# Reading a nanobody interface, substitution by substitution

The target is 5-carboxymethyl-2-hydroxymuconate Delta-isomerase from Comamonadaceae.

Target sequence: MPHLTIEISANLESRVASGDLLSVAHQALLLSGVFDGPDVKSRVVPRNQFRIGASGVSEGFVHASLELLAGRTEVVRQQLSQAVVAALMAGLPRGMGFPVQISCDVREMSRECYSKAIYIE

Starting nanobody, numbered sequentially along the chain: DVQLVESGGGLVQAGGSLRLSCAASGFTFSSVGDYWGRQAPGKGREWVSGINSDGSYTAYASSVKGRFTISRDNAKNTLYLQMNNLKPEDTALYYCVKIPIRPLDEPGGIRVRVYWGQGTQVTVSS

Co-folded model of the target and the binder:
């Protein structure tokens, strides 16, 4: 049931393989012990049109959105966001040449409005 | 000043075993999501295995699951990787990563430090 979406400013694509960010953040969720491993679904989405701050100088961002079913405590949700940010930082190369802002937000999905099915041939 | 020193690499025949160690020297804050990675020549970095701060949860890349075992000794600030049934495709530079964090005063702010070892070479001959 958890869905992790990692948005990156497209200027990072030449500096970092998106698979590196995907792998480290996905594994941070597995290491949390909060989820059944098969339920974790993660993706990286580059954003070609973006703006950061007022200046127009080169900067980048990595923003993760974690959607999970309601019921975890605020402490658990904060630990998840911190683990994701730490993992994403580790996935960035040294010497990027410009600042990169890294953030993660945890959003709760309503249990009453969530539906899932598994397609098995 | 924190340094990570990997050891235990070497040349081994297919089917063999090696145990890698990653010792931290200097002062280290609590880490989250410490892991082993590897990089074969001409290829990108691959996440291999990770472990949480007290060792209660581990995770493995599918290519190594069932053959590799990660562990830690927090008293020695050391991370281990037991590698069994080694294959030629396991040949790579193996490095450890430790990621200490601490909260900042501002809400939701954290300071993250990423420490990388220089790596230890594992070569598996057929």

All structures and changes in binding described here come from computation, not experiment.

## CDR1 and CDR2 around target L31

Trial 1 makes the binder substitutions G50S and Y57F in CDR2. G50 grazes target L31, while Y57 rests against target L31 and G33. The variant ranks far worse than the starting design. It has no reliably predicted placement on the target, so neither the added serine nor the lost tyrosine hydroxyl can be singled out.

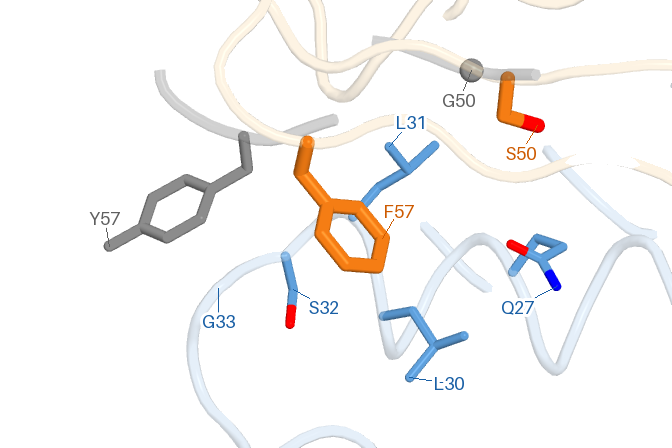
Binder Y57F and G50S near target Q27 and L30 to G33, with old side chains gray, new ones orange and target residues blue. In every panel, a dashed line is a polar contact in that particular model; some don't hold up in repeat predictions, and the text doesn't count them.

Trial 2 tries V32A and Y35F in CDR1, where V32 lightly touches target A86 and Y35 brushes target V24 and A90. This also ranks far worse. Both substitutions trim a side chain, but the modelled complex is too uncertain to show which loss matters.

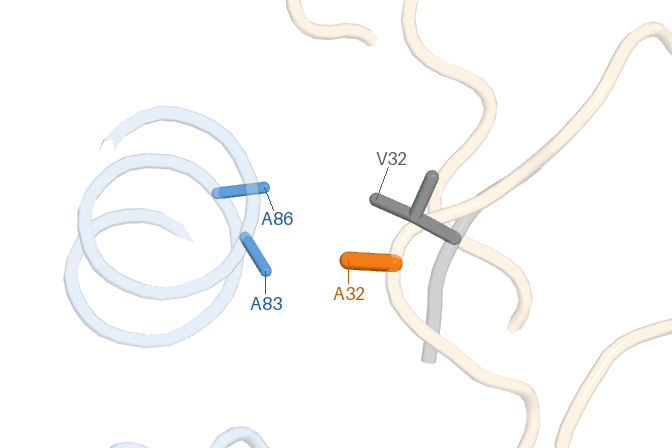
Binder V32A beside target A83 and A86.

In trial 3, G33F and G50I replace two binder glycines that skim target L31. The result ranks far worse, with no dependable binding position. Large side chains may crowd these sites, or the backbone may need glycine's flexibility.

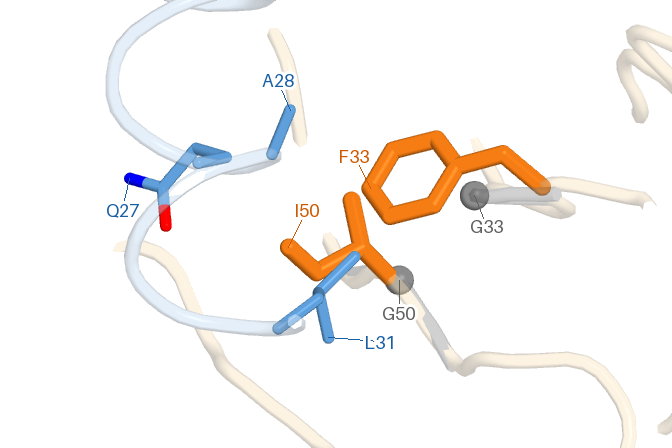
Binder G33F and G50I, overlaid on the earlier design's pose, near target Q27, A28 and L31.

Trial 4 combines I51M, N52I and V112A. I51 and N52 just reach target L31, while V112, in CDR3, sits against target A86 and M89. The combination ranks far worse. Shrinking V112 could remove useful hydrophobic packing, though there is no trustworthy complex to confirm it.

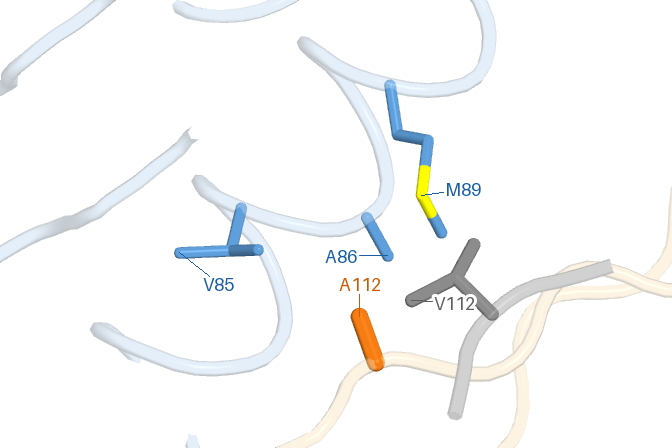
Binder V112A facing target V85, A86 and M89.

## CDR3 and the target helix from Q82 to A90

Trial 5 introduces I99L and I101V. I99 lies against target A86 and A90, and I101 against target Q82. The pair ranks far worse, leaving the starting design as the running best. The variant's placement is uncertain, but shape may be the issue: leucine moves isoleucine's branch point, and valine shortens its reach.

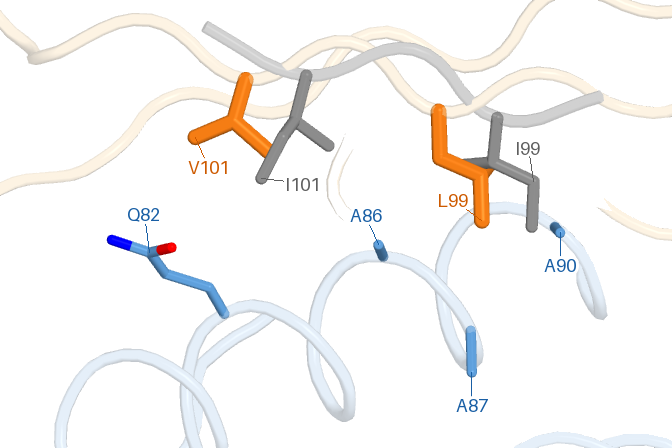
Binder I99L and I101V along target Q82, A86, A87 and A90.

Trial 6 makes D105P and G109L, at CDR3 positions with no sustained target contact. The design ranks better and becomes the running best, carrying both substitutions forward. Neither new residue makes a lasting contact, so contacts do not explain the gain. Adding proline and removing glycine both restrict a backbone, which might steady the loop.

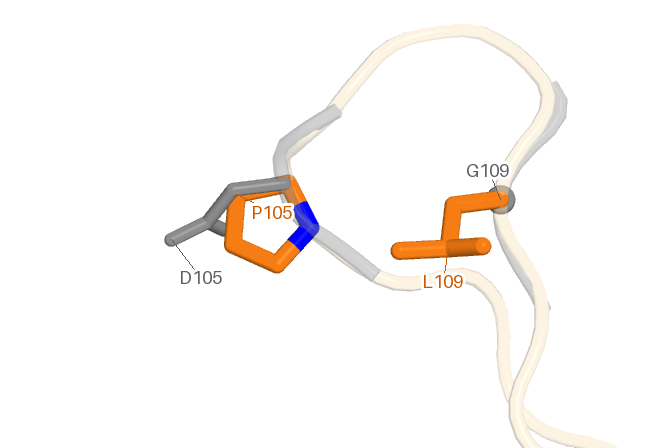
Binder D105P and G109L, with no target residue near enough to draw.

Trial 7 pairs R111S with V114I. R111 has no regular partner on the target, whereas V114 meets target M89 and A90. Against the new running best, this ranks far worse. I114 keeps the same partners and S111 gains none, leaving the drop unexplained. Isoleucine may fit less comfortably, or R111 may support the loop.

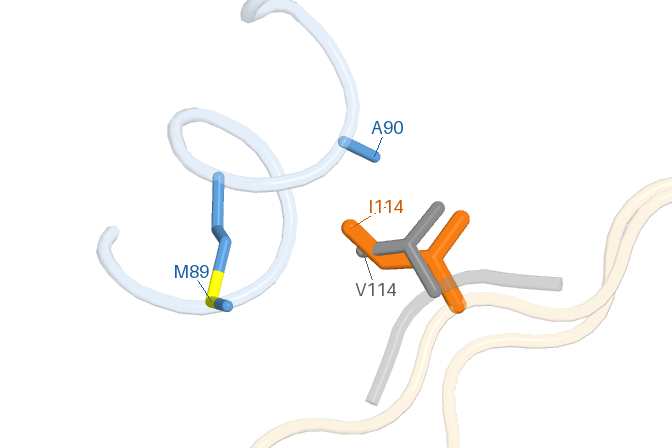
Binder V114I beside target M89 and A90.

Trial 8 joins G50S to I110V. G50 lies at the edge of target L31, and I110 leans on target Q82 and V85. The variant ranks far worse and cannot be placed reliably. Every replacement of G50 so far accompanies a large drop, hinting that glycine suits this site, although it is never changed alone.

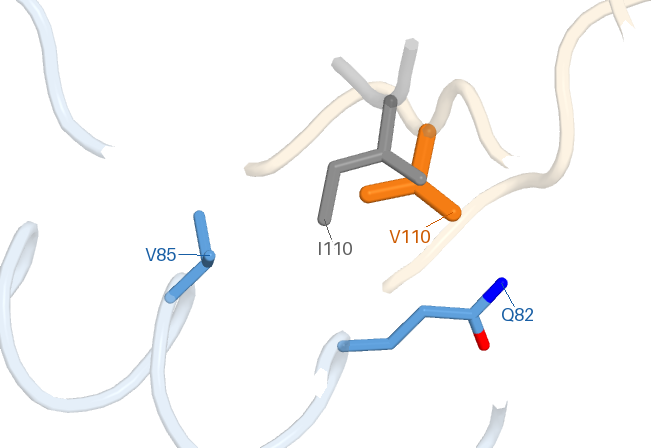
Binder I110V next to target Q82 and V85.

## Binder position 35 and the two target helices

Trial 9 makes Y35V, I101P and Y115F. Y35 grazes target V24 and A90, I101 contacts target Q82, and Y115 has no persistent contact. This set ranks far worse, without a credible complex to inspect. Proline might distort a part of CDR3 that meets the target, but the other substitutions could contribute too.

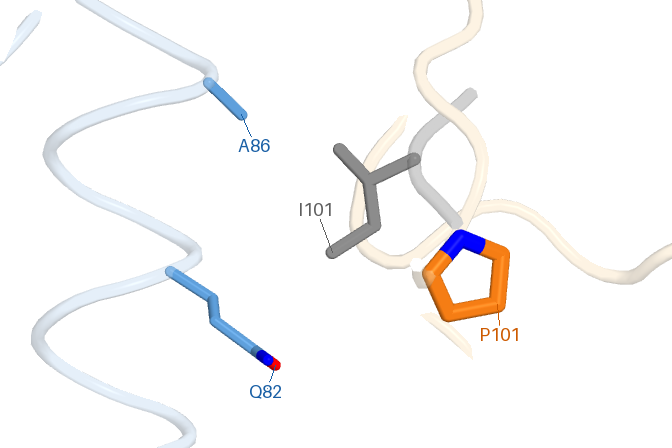
Binder I101P near target Q82 and A86.

Trial 10 brings Y35R, Y57L and Y115A. Of these tyrosines, Y35 brushes target V24 and A90, Y57 covers target L31 and G33, and Y115 has no stable target partner. The design ranks better, and all three substitutions enter the running best.

R35 now hydrogen-bonds to target Q27 and the backbone of target V24. L57 keeps target L31, while A115 remains uninvolved. Framework W47 trades its packing against target Q27 for a hydrogen bond from its own backbone, and also gains a hydrogen bond to target D20 and packing against target V24. Arginine's long reach and hydrogen-bond donors plausibly support this polar network, though the credit belongs to the three substitutions together.

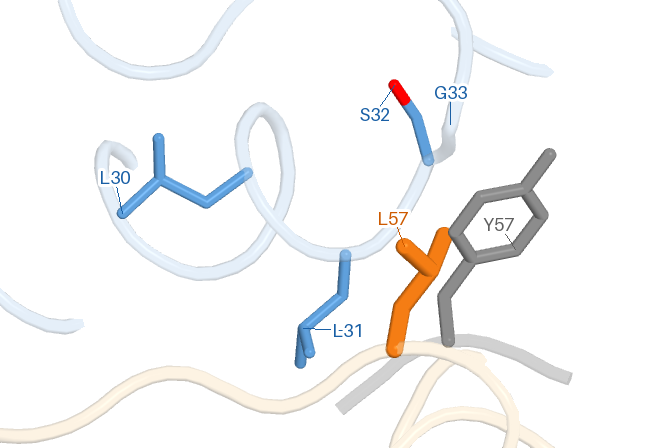
Binder Y57L beside target L30, L31, S32 and G33.

Trial 11 tests G33I with V114I. Binder G33 now has no consistent target contact, and V114 rests on target M89 and A90. The outcome ranks far worse.

I33 reaches target A28 and L31, I114 keeps its partners, and R35 and W47 gain packing against target V24 and Q27, respectively. However, binder V32 loses target A83, and framework R45 loses both its salt bridge with target D20 and its hydrogen bond to the backbone of target G91. The added bulk may shift the binder, buying new packing at the cost of more useful interactions.

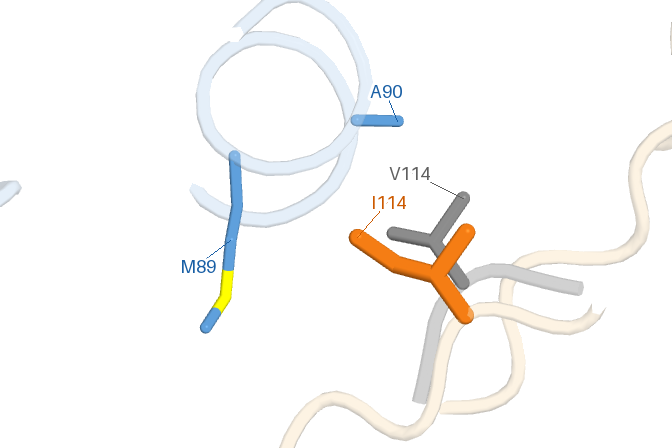
Binder V114I with target M89 and A90.

## The target L31 patch and neighboring polar contacts

Trial 12 combines S53G with the reversion L57Y. S53 makes no lasting target contact, and L57 sits on target L31. This ranks worse. G53 gains no partner, and Y57 again spans target L31 and G33, but W47 loses its hydrogen bonds to target D20 and Q27. The larger ring may nudge the framework out of position, although a loop loosened by glycine could also be responsible.

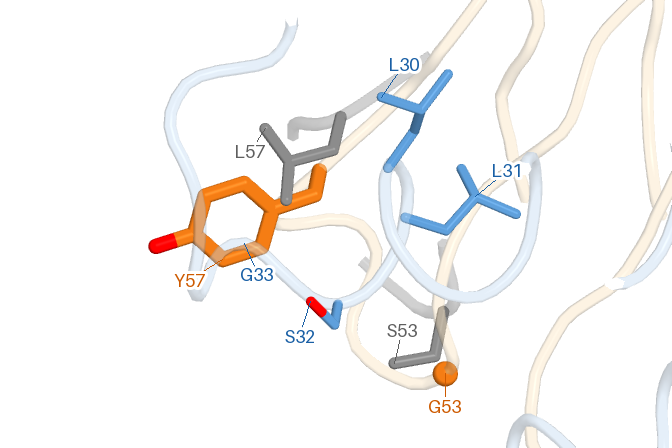
Binder L57Y and S53G near target L30 to G33.

Trial 13 applies G33I, I101V and A115Y. Of the old binder residues, only I101 holds a steady contact, with target Q82. The variant ranks worse than the running best.

I33 settles against target A28 and L31, V101 retains target Q82, and Y115 finds no partner. Meanwhile V32 loses target A83, R35 its hydrogen bond to target Q27, and R45 its salt bridge. The overlap with trial 11 suggests that bulk at binder position 33 disturbs contacts elsewhere.

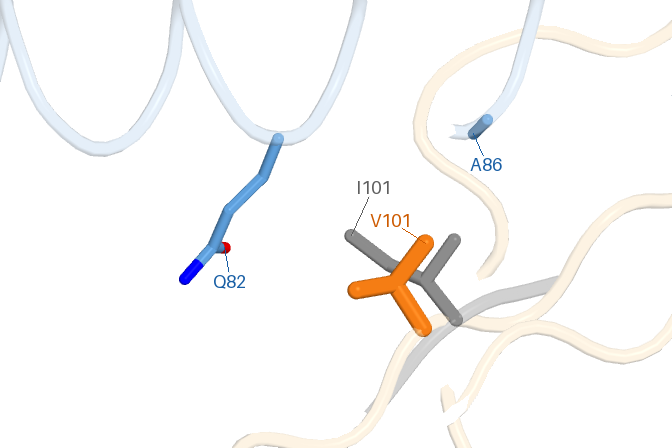
Binder I101V facing target Q82 and A86.

Trial 14 puts G33I and L57Y together, replacing a glycine without a regular target partner and a leucine lying on target L31. The design ranks far worse.

I33 meets target A28, Y57 covers target L31 and G33, and W47 again rests against target Q27. Yet R35 loses its hydrogen bonds to target V24 and Q27, and the R45 salt bridge disappears. Extra packing seems a poor exchange for the polar network.

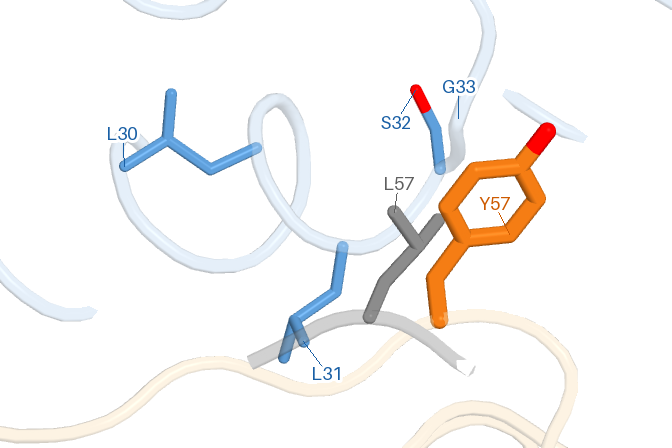
Binder L57Y alongside target L30, L31, S32 and G33.

Trial 15 makes V32I, L57Y and I101V, at residues touching target A83, L31 and Q82, respectively. It too ranks far worse.

I32 adds target Q82 to its contact with target A83, but Y57 reaches only target G33, and V101 merely grazes target A86. W47 gains packing and a hydrogen bond with target Q27, while R35's hydrogen bonds and R45's salt bridge are lost. Binder G33 is unchanged here, so other changes in size can apparently unsettle the same network.

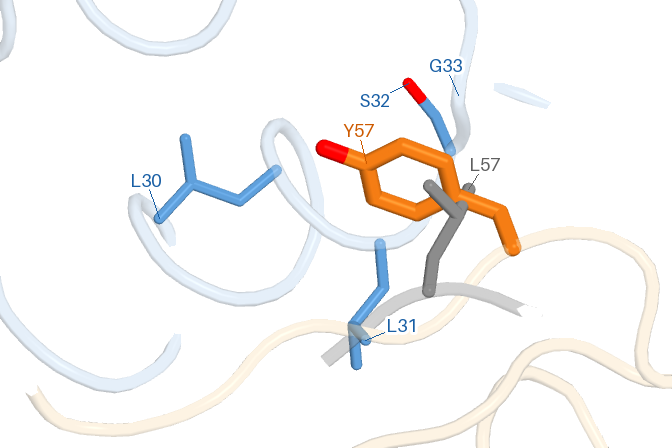
Binder L57Y with the target segment from L30 to G33.

## The interface as a whole

The best design overall comes from trial 10. It carries Y35R, Y57L, D105P, G109L and Y115A, ranks far better than the start, and has a confidently predicted interface.

Final sequence: DVQLVESGGGLVQAGGSLRLSCAASGFTFSSVGDRWGRQAPGKGREWVSGINSDGSLTAYASSVKGRFTISRDNAKNTLYLQMNNLKPEDTALYYCVKIPIRPLPEPGLIRVRVAWGQGTQVTVSS

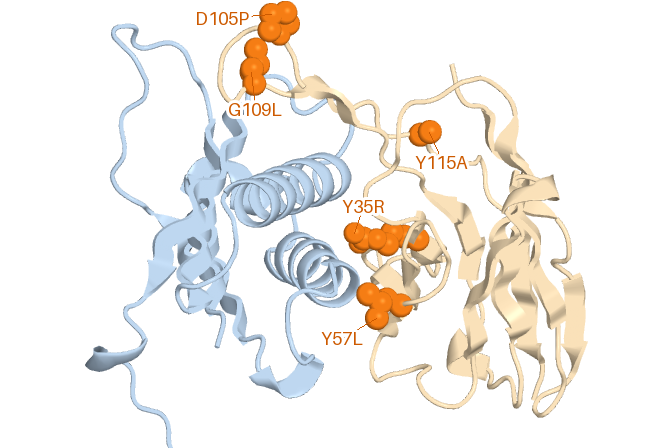
The final complex, with the target pale blue, the binder pale orange and side chains that differ from the start as orange spheres.

The predictions favor aliphatic side chains along the target helix from Q82 to A90, supplied by binder V32, I99, I101, I110, V112 and V114. Compact nonpolar residues, binder L57 and A59, suit the patch around target L31, and framework W116 rests against target R94. Away from direct contact, P105 and L109 are favored as a pair.

The predictions also favor a polar network. It calls for a long hydrogen-bond donor, R35, reaching target Q27 and the V24 backbone; a positive charge, R45, opposite target D20; and an aromatic residue, W47, that combines packing with hydrogen bonds to target D20 and Q27.

They disfavor replacing binder G33 or G50, restoring tyrosine at 57, and reshaping the CDR3 contact residues, even conservatively. Because every trial changes several residues, these preferences are inferences from patterns. The recurring one is that added packing ranks worse when it comes at the expense of the polar network.